Nanobody mutations against a Galdieria rhodanese domain-containing protein

Target, a rhodanese domain-containing protein from Galdieria: MSSLPLFSIKPDKLVESLRQGELRSGKLVVVDVRDDDRSLGSIVGSYWLPSDEFIKDVRTSVNHLLEVHPKAKKFVFHCQLSKVRGPRCANMFREEVAMNHQSRAQDMEVYLLEGGFQAFSHKYCRDRELVNGT

Starting nanobody, numbered sequentially along the chain: QVQLQESGGGLVQAGGSLRLSCAASGTTLSYLETGWYRQAPGKEREFVATIGRDRYIKYADSVKGRFTISRDNAKNTVYLQMNSLKPEDTAVYYCAVSPYGNIERLRFVSYWGQGTQVTVSS

Modelled complex:
């Protein structure tokens, strides 16, 4: 059984989507899988789902995420650097959706934010509409 | 469909306390960010407090140290304990809910309750 593809998205491209209101309309979800390092700041409007909670019970976590975001078609995962936690959670998400949420999977796109929160905040930390501080 | 019902408002003397409740149906509050806003006559709605699924809590500066937000997952209910009340706290208090973070920014609120009146006499 094939999984959904995992795409990459650069900070500038995510910002285009955010400024176009895709998050506020419910079509886009930014999933932040960081732990204590979320205290370093966050992308405005992001949904916090720590990787240790996600990995503990992937099926339950995906059910909840889809339940509270019923219109979402774009899911952008990230951690601090998008090297370990982000890719792991994104892959588990797309495998679970492809296996157990096939109707939702049909129109869904899953992305990994290149460079994670660090790259995003490096470019955009001064824009308070995009980045929360500590 | 999401429904939010506030309760616990009323008339109280300055220095007194009230506890507001927001009971939800049609959604599970522990998966969401929930908070309180208030609106005095002739004024815009003002952020009061929020509690997120990560137990992140934020308060407006004007209520820090006096108000406490909490959540009872078993009852699917969020509370606002208001102590040391001042006449300036007089307002209609609204429960606010969002699947997105940052509901201290009004544009991210997805659902509102109907409001409960709090009146603080001098």
């Amino acid at each position: 059984m094939s999984s959904l593809p995992l795409f990459s998205i650069k900070p500038d491209k995510l910002v285009e989507s955010l400024r176009q209101g895709e998050l506020r309309s419910g079509k886009l979800v930014v999933v932040d899988v960081r732990d204590d390092d979320r205290s370093l700041g966050s992308i405005v409007g992001s949904y916090w789902l720590p990787s240790d909670e996600f990995i503990k019970d992937v099926r339950t976590s995906v059910n909840h995420l889809l339940e509270v975001h019923p219109k979402a078609k774009k899911f952008v995962f990230h951690c601090q650097l998008s090297k370990v936690r982000g890719p792991r959670c994104a892959n588990m998400f797309r495998e679970e959706v492809a296996m157990n949420h096939q109707s939702r999977a049909q129109d869904m796109e899953v992305y990994l934010l290149e460079g994670g929160f660090q790259a995003f905040s490096h470019k955009y930390c001064r824009d308070r509409e995009l980045v929360n501080g500590t | 469909q999401v429904q939010l019902q506030e309760s616990g408002g009323g008339l109280v003397q300055a220095g007194g306390s009230l506890r507001l409740s927001c009971a939800a149906s049609g959604t599970t509050l522990s998966y969401l960010e929930t908070g309180w806003y208030r609106q005095a006559p002739g004024k815009e709605r003002e952020f009061v407090a929020t509690i997120g699924r990560d137990r992140y809590i934020k308060y407006a500066d004007s209520v820090k140290g006096r108000f406490t937000i909490s959540r009872d997952n078993a009852k699917n209910t969020v509370y606002l304990q208001m102590n040391s009340l001042k006449p300036e706290d007089t307002a209609v208090y609204y429960c606010a809910v969002s699947p997105y973070g940052n509901i201290e920014r009004l544009r991210f609120v997805s659902y509102w309750g109907q409001g409960t009146q709090v009146t603080v006499s001098s």

All structures and outcomes here were computed, with each verdict coming from a predicted interface and none from an assay.

1. Asp54→Ser in CDR2 and Arg107→Asn in CDR3 were together predicted to be neutral. Binder Asp54 had no steady contact, and serine only grazed target Glu53. Arg107 had formed a salt bridge with target Glu129 while lying against the like-charged target Arg24, whereas asparagine merely brushed Arg24. Losing an attraction and a repulsion together may have evened out. The starting nanobody remained the template, meaning the best design so far and the parent of the next variant.

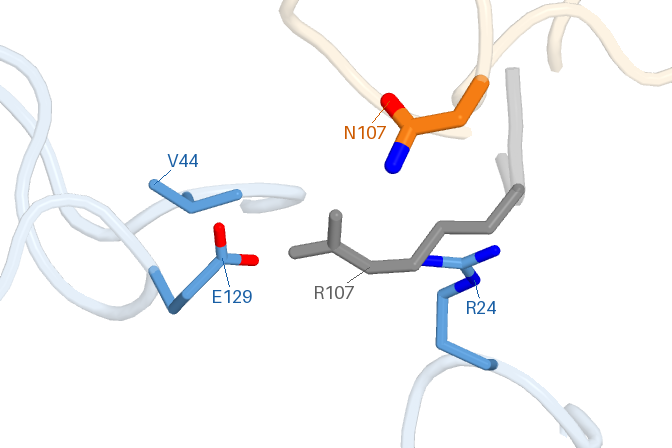
Binder Arg107→Asn beside target Arg24, Val44 and Glu129, with the old side chain in gray, the new one in orange and target residues in blue. Only one of the repeated predictions is pictured each time, with dashes for its possible hydrogen bonds; the text counts only contacts that most of the models share.

2. With Asn102→Gly and Phe108→Gly, both in CDR3, the nanobody was predicted to bind far more weakly. Asn102 had rested on target Val44 and hydrogen-bonded to Asn132 and the Gly45 backbone, while Phe108 had covered target Leu23, Arg24, Val44 and Gly45. The variant could not be placed reliably. Glycine removes both side chains and probably loosens the loop, though the cost of each mutation could not be separated.

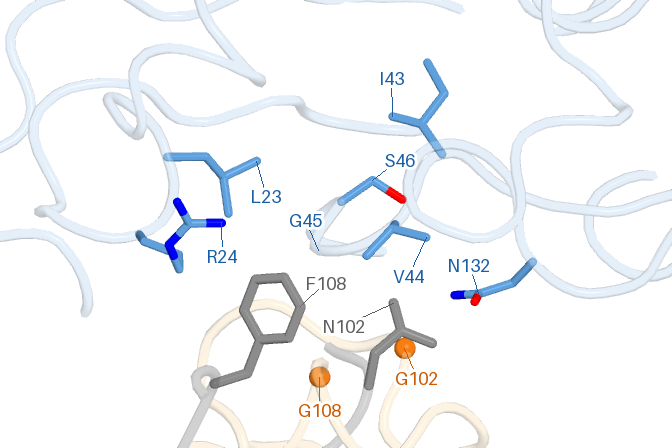
Binder Asn102→Gly and Phe108→Gly with target Leu23, Arg24, Val44, Gly45 and Asn132.

3. Gly101→Asp in CDR3 was predicted to be deleterious. The glycine had made only glancing contact with target Gly45 and Ser46, and the aspartate's position was uncertain. There may be little room for a charged side chain so close to that target loop, or CDR3 may need a backbone shape that glycine adopts more easily.

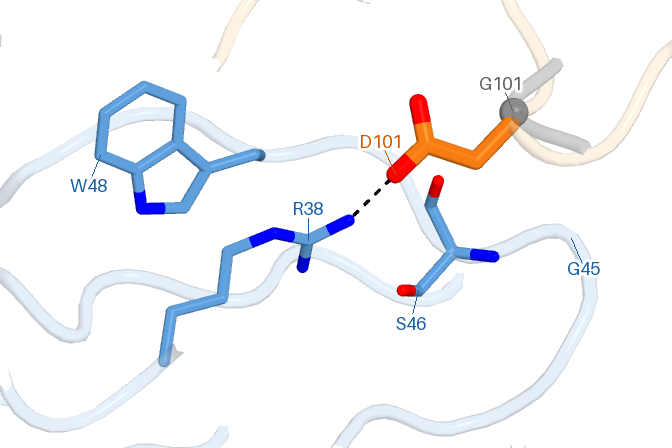
Binder Gly101→Asp near target Arg38, Gly45, Ser46 and Trp48.

4. Combining Arg53→His in CDR2 with Phe108→Gly made the nanobody much less likely to bind, by the model. Binder Arg53 had lain against target Tyr47, hydrogen-bonded to it and to the Trp48 backbone, and formed a salt bridge with target Glu53. No dependable arrangement emerged for the variant. Histidine is shorter and mostly uncharged, so it probably could not replace arginine, but losing the Phe108 ring could also explain the result.

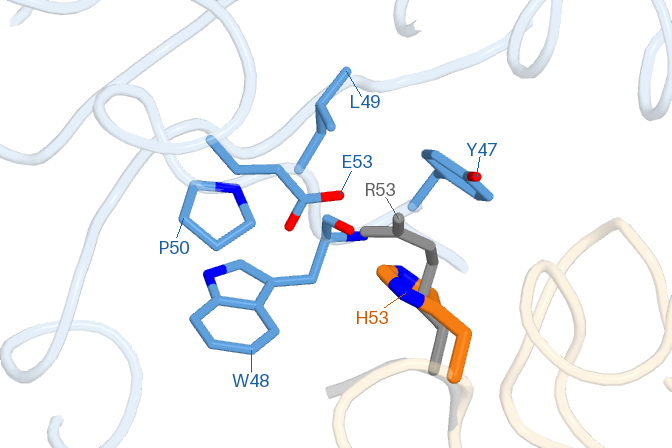
Binder Arg53→His, overlaid on the template's pose, with target Tyr47, Trp48 and Glu53.

5. The modelled interface deteriorated with Tyr31→Leu in CDR1 and Phe108→His. Tyr31 had leaned on His64 and Val68 in a target helix, hydrogen-bonding to His64 and, through its own backbone, to target Tyr47. The new contacts were unresolved. Leucine lacks tyrosine's ring and polar group, and histidine is more polar than phenylalanine for the patch around target Leu23 and Val44, so either could have contributed.

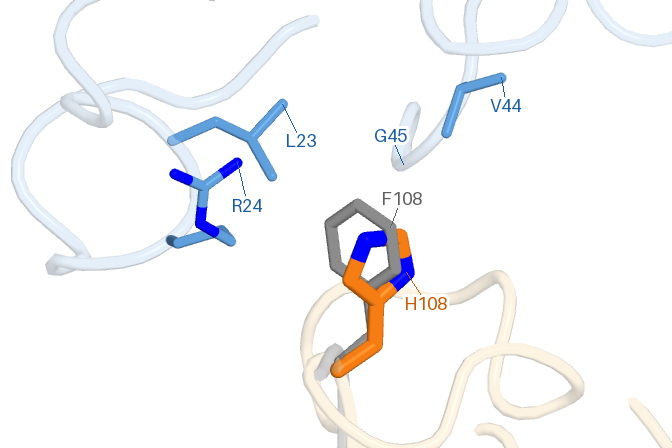
Binder Phe108→His, superimposed on the template's pose, with target Leu23, Arg24, Val44 and Gly45.

6. Asn102→Val alone was predicted to destabilize the complex. The model did not settle on a binding geometry, but valine's side chain cannot form hydrogen bonds, and asparagine had been bonded to target Gly45 and Asn132. Hydrophobic contact with target Val44 was apparently not enough to satisfy this position.

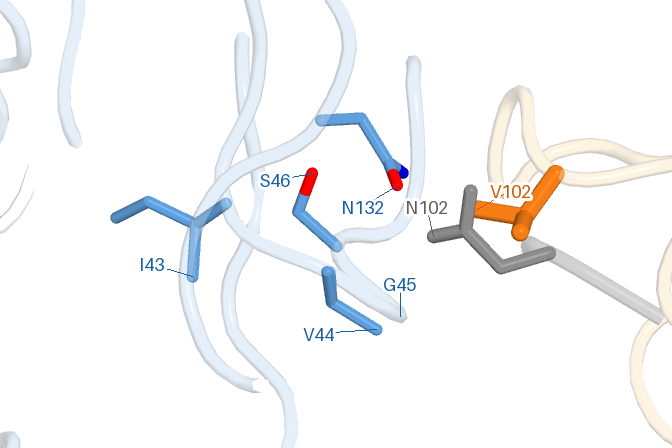
Binder Asn102→Val beside target Val44, Gly45 and Asn132.

7. The Asn102→Tyr variant was predicted to bind much more weakly, and its placement on the target was unclear. Tyrosine can form hydrogen bonds, but its hydroxyl sits at the far end of a large ring. A plausible reading is that the space by target Val44, Gly45 and Asn132 needs a polar group on a short side chain.

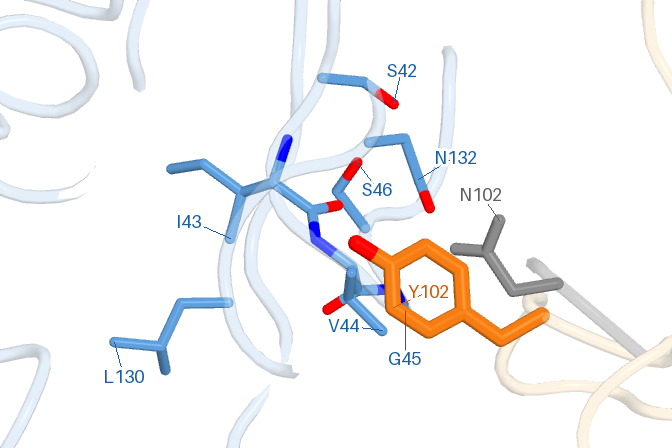
Binder Asn102→Tyr, laid onto the template's pose, with target Ser42 through Ser46, Leu130 and Asn132.

8. Leu32→Pro in CDR1 together with Arg53→Glu left the nanobody less likely to bind, by the model. Leu32 had touched target Val68, and neither new residue could be located with confidence. In the template's geometry, a glutamate at binder position 53 would face target Glu53, turning a salt bridge into a repulsion. Proline might also have distorted CDR1.

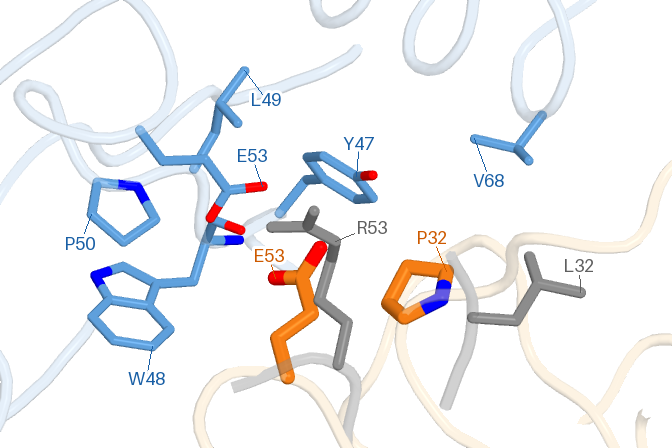
Binder Arg53→Glu and Leu32→Pro, overlaid on the template's pose, with target Tyr47, Trp48, Glu53 and Val68.

9. With Tyr31→Trp, the nanobody was predicted to bind more tightly. Tryptophan kept the backbone hydrogen bond to target Tyr47, as well as the hydrogen bond and packing with target His64, but gave up contact with Val68. It gained no new partner, so the contacts alone did not explain the improvement. The broader indole ring, which can still donate a hydrogen bond, may simply have fitted His64 better. This variant became the template.

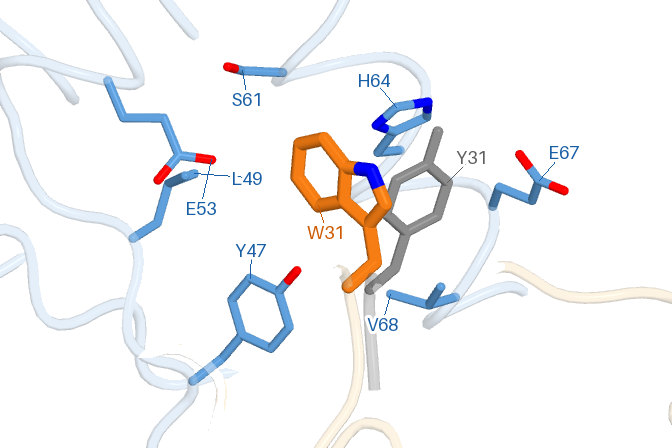
Binder Tyr31→Trp with target Tyr47, Ser61, His64, Glu67 and Val68.

10. Trp31→His was predicted to be strongly deleterious. Tryptophan had sat against target His64, whereas the histidine variant had no well-defined position. Histidine is also aromatic and able to form hydrogen bonds, which suggests that those properties were insufficient without the surface of a larger ring.

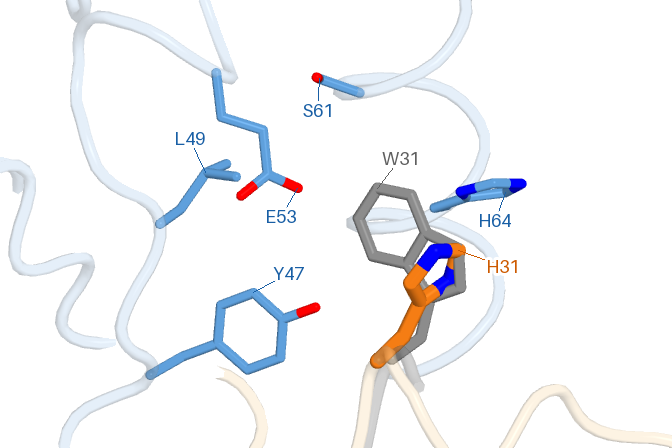
Binder Trp31→His, superimposed on the template's pose, with target Tyr47, Leu49, Ser61 and His64.

11. The modelled interface deteriorated sharply with Arg53→Trp. In this template, the arginine lay along target Tyr47, hydrogen-bonded to the Trp48 backbone and paired with target Glu53. No trustworthy contacts were obtained for tryptophan. As a single mutation, it pointed to the importance of Arg53 itself, probably because a rigid, neutral ring supplies neither the charge nor the flexible reach.

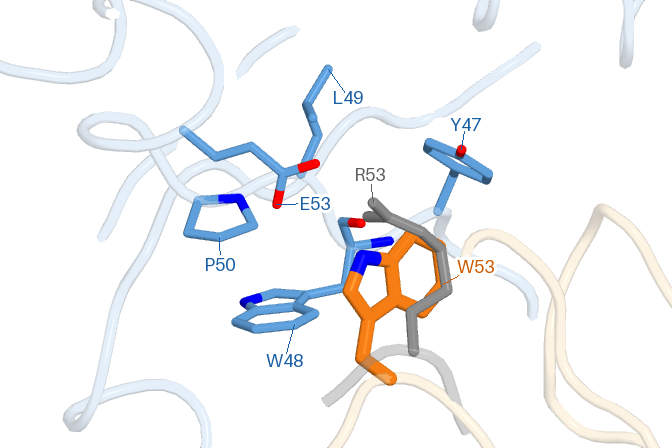
Binder Arg53→Trp, laid onto the template's pose, with target Tyr47, Trp48, Pro50 and Glu53.

12. Leu32→Trp paired with Arg53→Ser was predicted to destabilize the complex greatly. The resulting geometry was too uncertain to interpret. Serine is uncharged and presumably too short to span target Tyr47, Trp48 and Glu53, while tryptophan may have crowded target Val68. Because the arginine was lost as well, this variant said little about what binder position 32 tolerates.

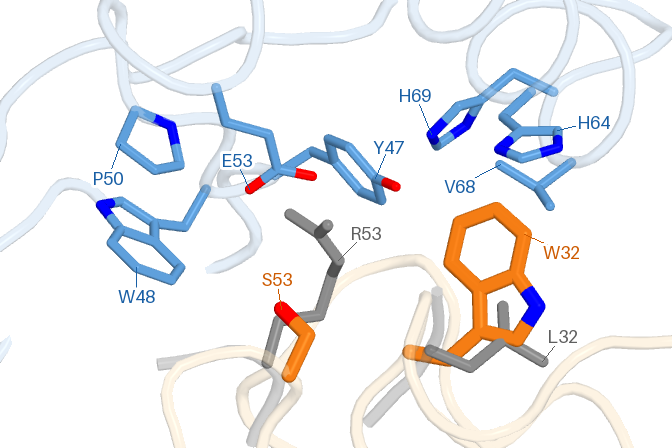
Binder Arg53→Ser and Leu32→Trp, overlaid on the template's pose, with target Tyr47, Glu53, His64 and Val68.

13. By the model, a variant carrying Arg53→His and the CDR3 mutation Arg105→Thr was far less likely to bind. Arg105 had rested on target Val44, formed a salt bridge with Glu129, and hydrogen-bonded to Asn132 and the Arg128 backbone. The variant found no convincing fit. Two separate acidic spots on the target lost their positive partners at once, a likely cause, although the share due to Arg105 was unknown.

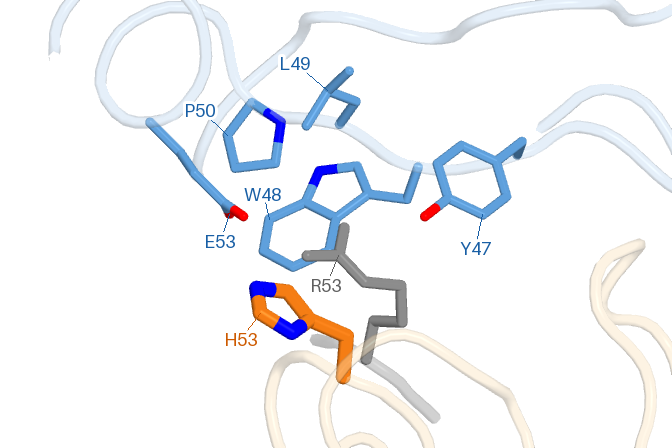
Binder Arg53→His, superimposed on the template's pose, with target Tyr47 through Pro50 and Glu53.

14. The reversion Trp31→Tyr, combined with Asn102→His, gave much weaker predicted binding. Neither side chain could be positioned reliably. The reversion undid the earlier gain beside target His64, and the histidine ring may have been too bulky for the site by target Gly45 and Asn132, as suspected for tyrosine there.

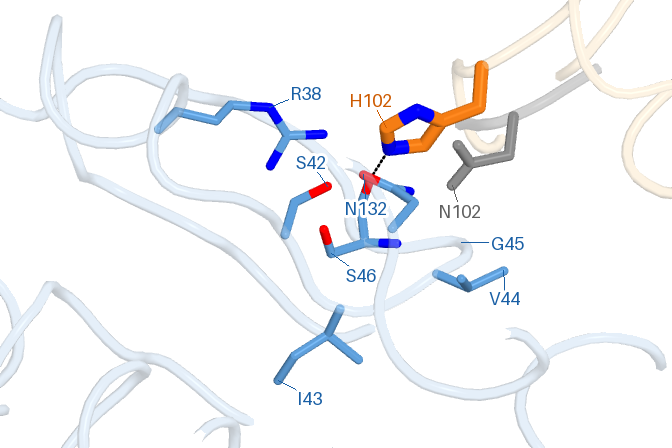
Binder Asn102→His near target Arg38, Val44, Gly45 and Asn132.

15. Pro99→Val and Asn102→Asp, both in CDR3, were together predicted to stabilize the complex. Valine kept proline's contacts with target Val68 and His69 and restored a backbone hydrogen bond to His69, present in the starting design but absent from the template. Aspartate, nearly identical to asparagine in shape, retained the contact with target Val44 and the hydrogen bonds to Gly45 and Asn132. Binder Trp31 also picked up target Ser61. The loop may have seated better while preserving its polar contacts, but neither mutation could be credited alone. Both were carried into the template.

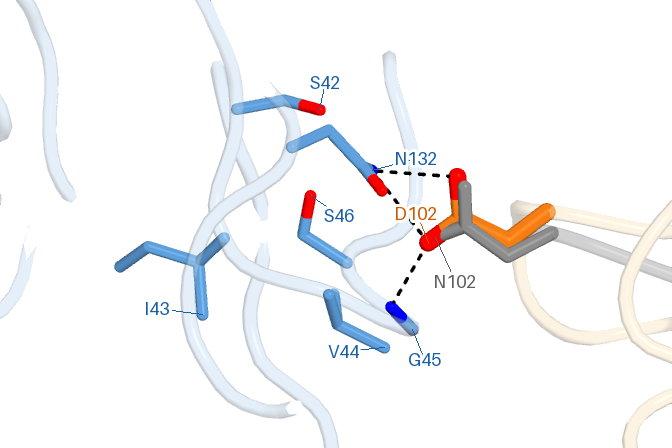
Binder Asn102→Asp beside target Val44, Gly45, Ser46 and Asn132.

16. Arg107→Ser left predicted binding essentially unchanged. The salt bridge to target Glu129 disappeared, along with the packing and charge repulsion at target Arg24, and serine made a backbone hydrogen bond to Arg24 instead. Binder Phe108 also lost touch with target Leu23. As with asparagine at this position, gains and losses seemed to cancel. The template kept Arg107.

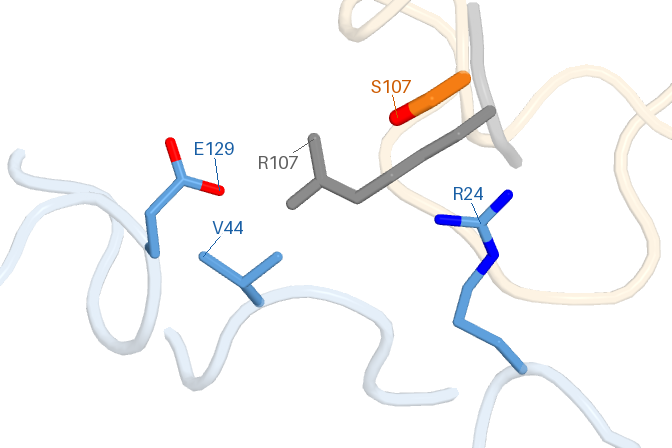
Binder Arg107→Ser with target Arg24, Val44 and Glu129.

17. The modelled interface improved with Asp54→Ile in CDR2 and Tyr100→Asn in CDR3. In the template, Asp54 sat near the like-charged target Glu53, whereas isoleucine made a nonpolar contact with target Pro50. Tyr100 had touched target Leu23 and hydrogen-bonded to the Arg24 backbone, and asparagine bonded to target His69 instead. Binder Trp31 traded target Ser61 for Glu67 and Val68, while binder Val99 lost Val68. Replacing a repulsion with hydrophobic packing plausibly helped, but so might the new hydrogen bond, and the two were not tested apart. Both mutations were kept.

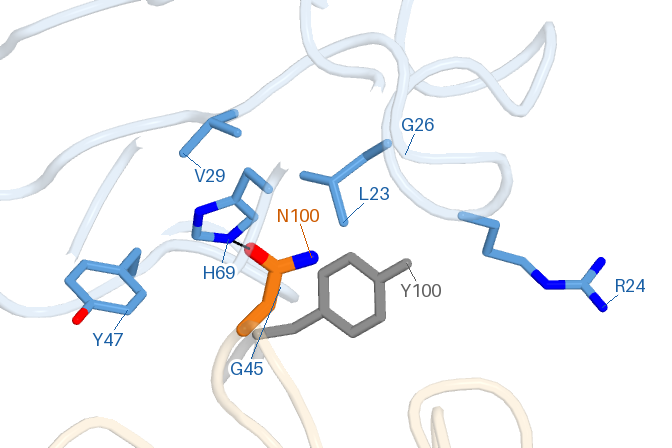
Binder Tyr100→Asn with target Leu23, Arg24, Tyr47 and His69.

The best design overall was variant 17, carrying Tyr31→Trp, Asp54→Ile, Pro99→Val, Tyr100→Asn and Asn102→Asp. By the model it was far more likely to bind than the starting nanobody, although confidence in its interface was only moderate.

Final nanobody: QVQLQESGGGLVQAGGSLRLSCAASGTTLSWLETGWYRQAPGKEREFVATIGRIRYIKYADSVKGRFTISRDNAKNTVYLQMNSLKPEDTAVYYCAVSVNGDIERLRFVSYWGQGTQVTVSS

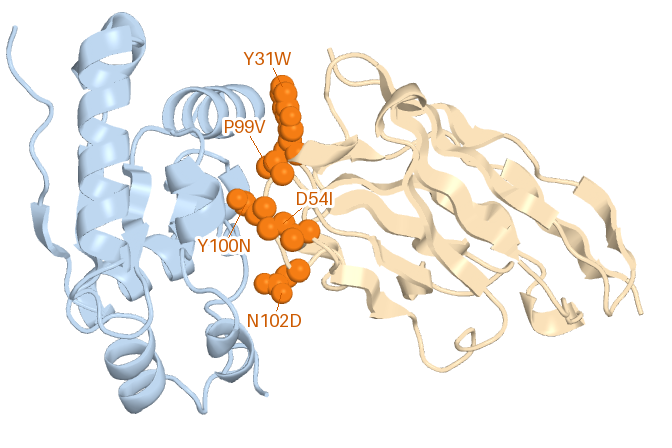
The whole final complex, with the target in pale blue, the binder in pale orange and the side chains that differ from the start as orange spheres.

Against this target, the predictions favored a large aromatic residue at binder position 31 beside target His64, with tryptophan ahead of tyrosine. They favored arginine at binder position 53 to reach target Tyr47, Trp48 and Glu53. In CDR3 they favored glycine at 101 and a short hydrogen-bonding side chain, asparagine or aspartate, at 102 next to target Gly45 and Asn132. Single mutations supported the importance of each of these positions.

The evidence for the rest of the interface came from paired mutations and was less direct. It favored keeping binder Phe108 over target Leu23 and Val44, Arg105 against target Glu129, and Leu32 against target Val68. It also favored a hydrophobic residue at 54 beside target Pro50, and Val99 and Asn100 around target His69. Binder position 107 tolerated small polar residues, so its salt bridge appeared dispensable.

The changes to avoid, by the model, were replacing Arg53, shrinking the ring at 31, putting aspartate at 101, and placing a hydrophobic or bulky residue at 102. Every variant that gave up Phe108 or Arg105 was also predicted to bind more weakly.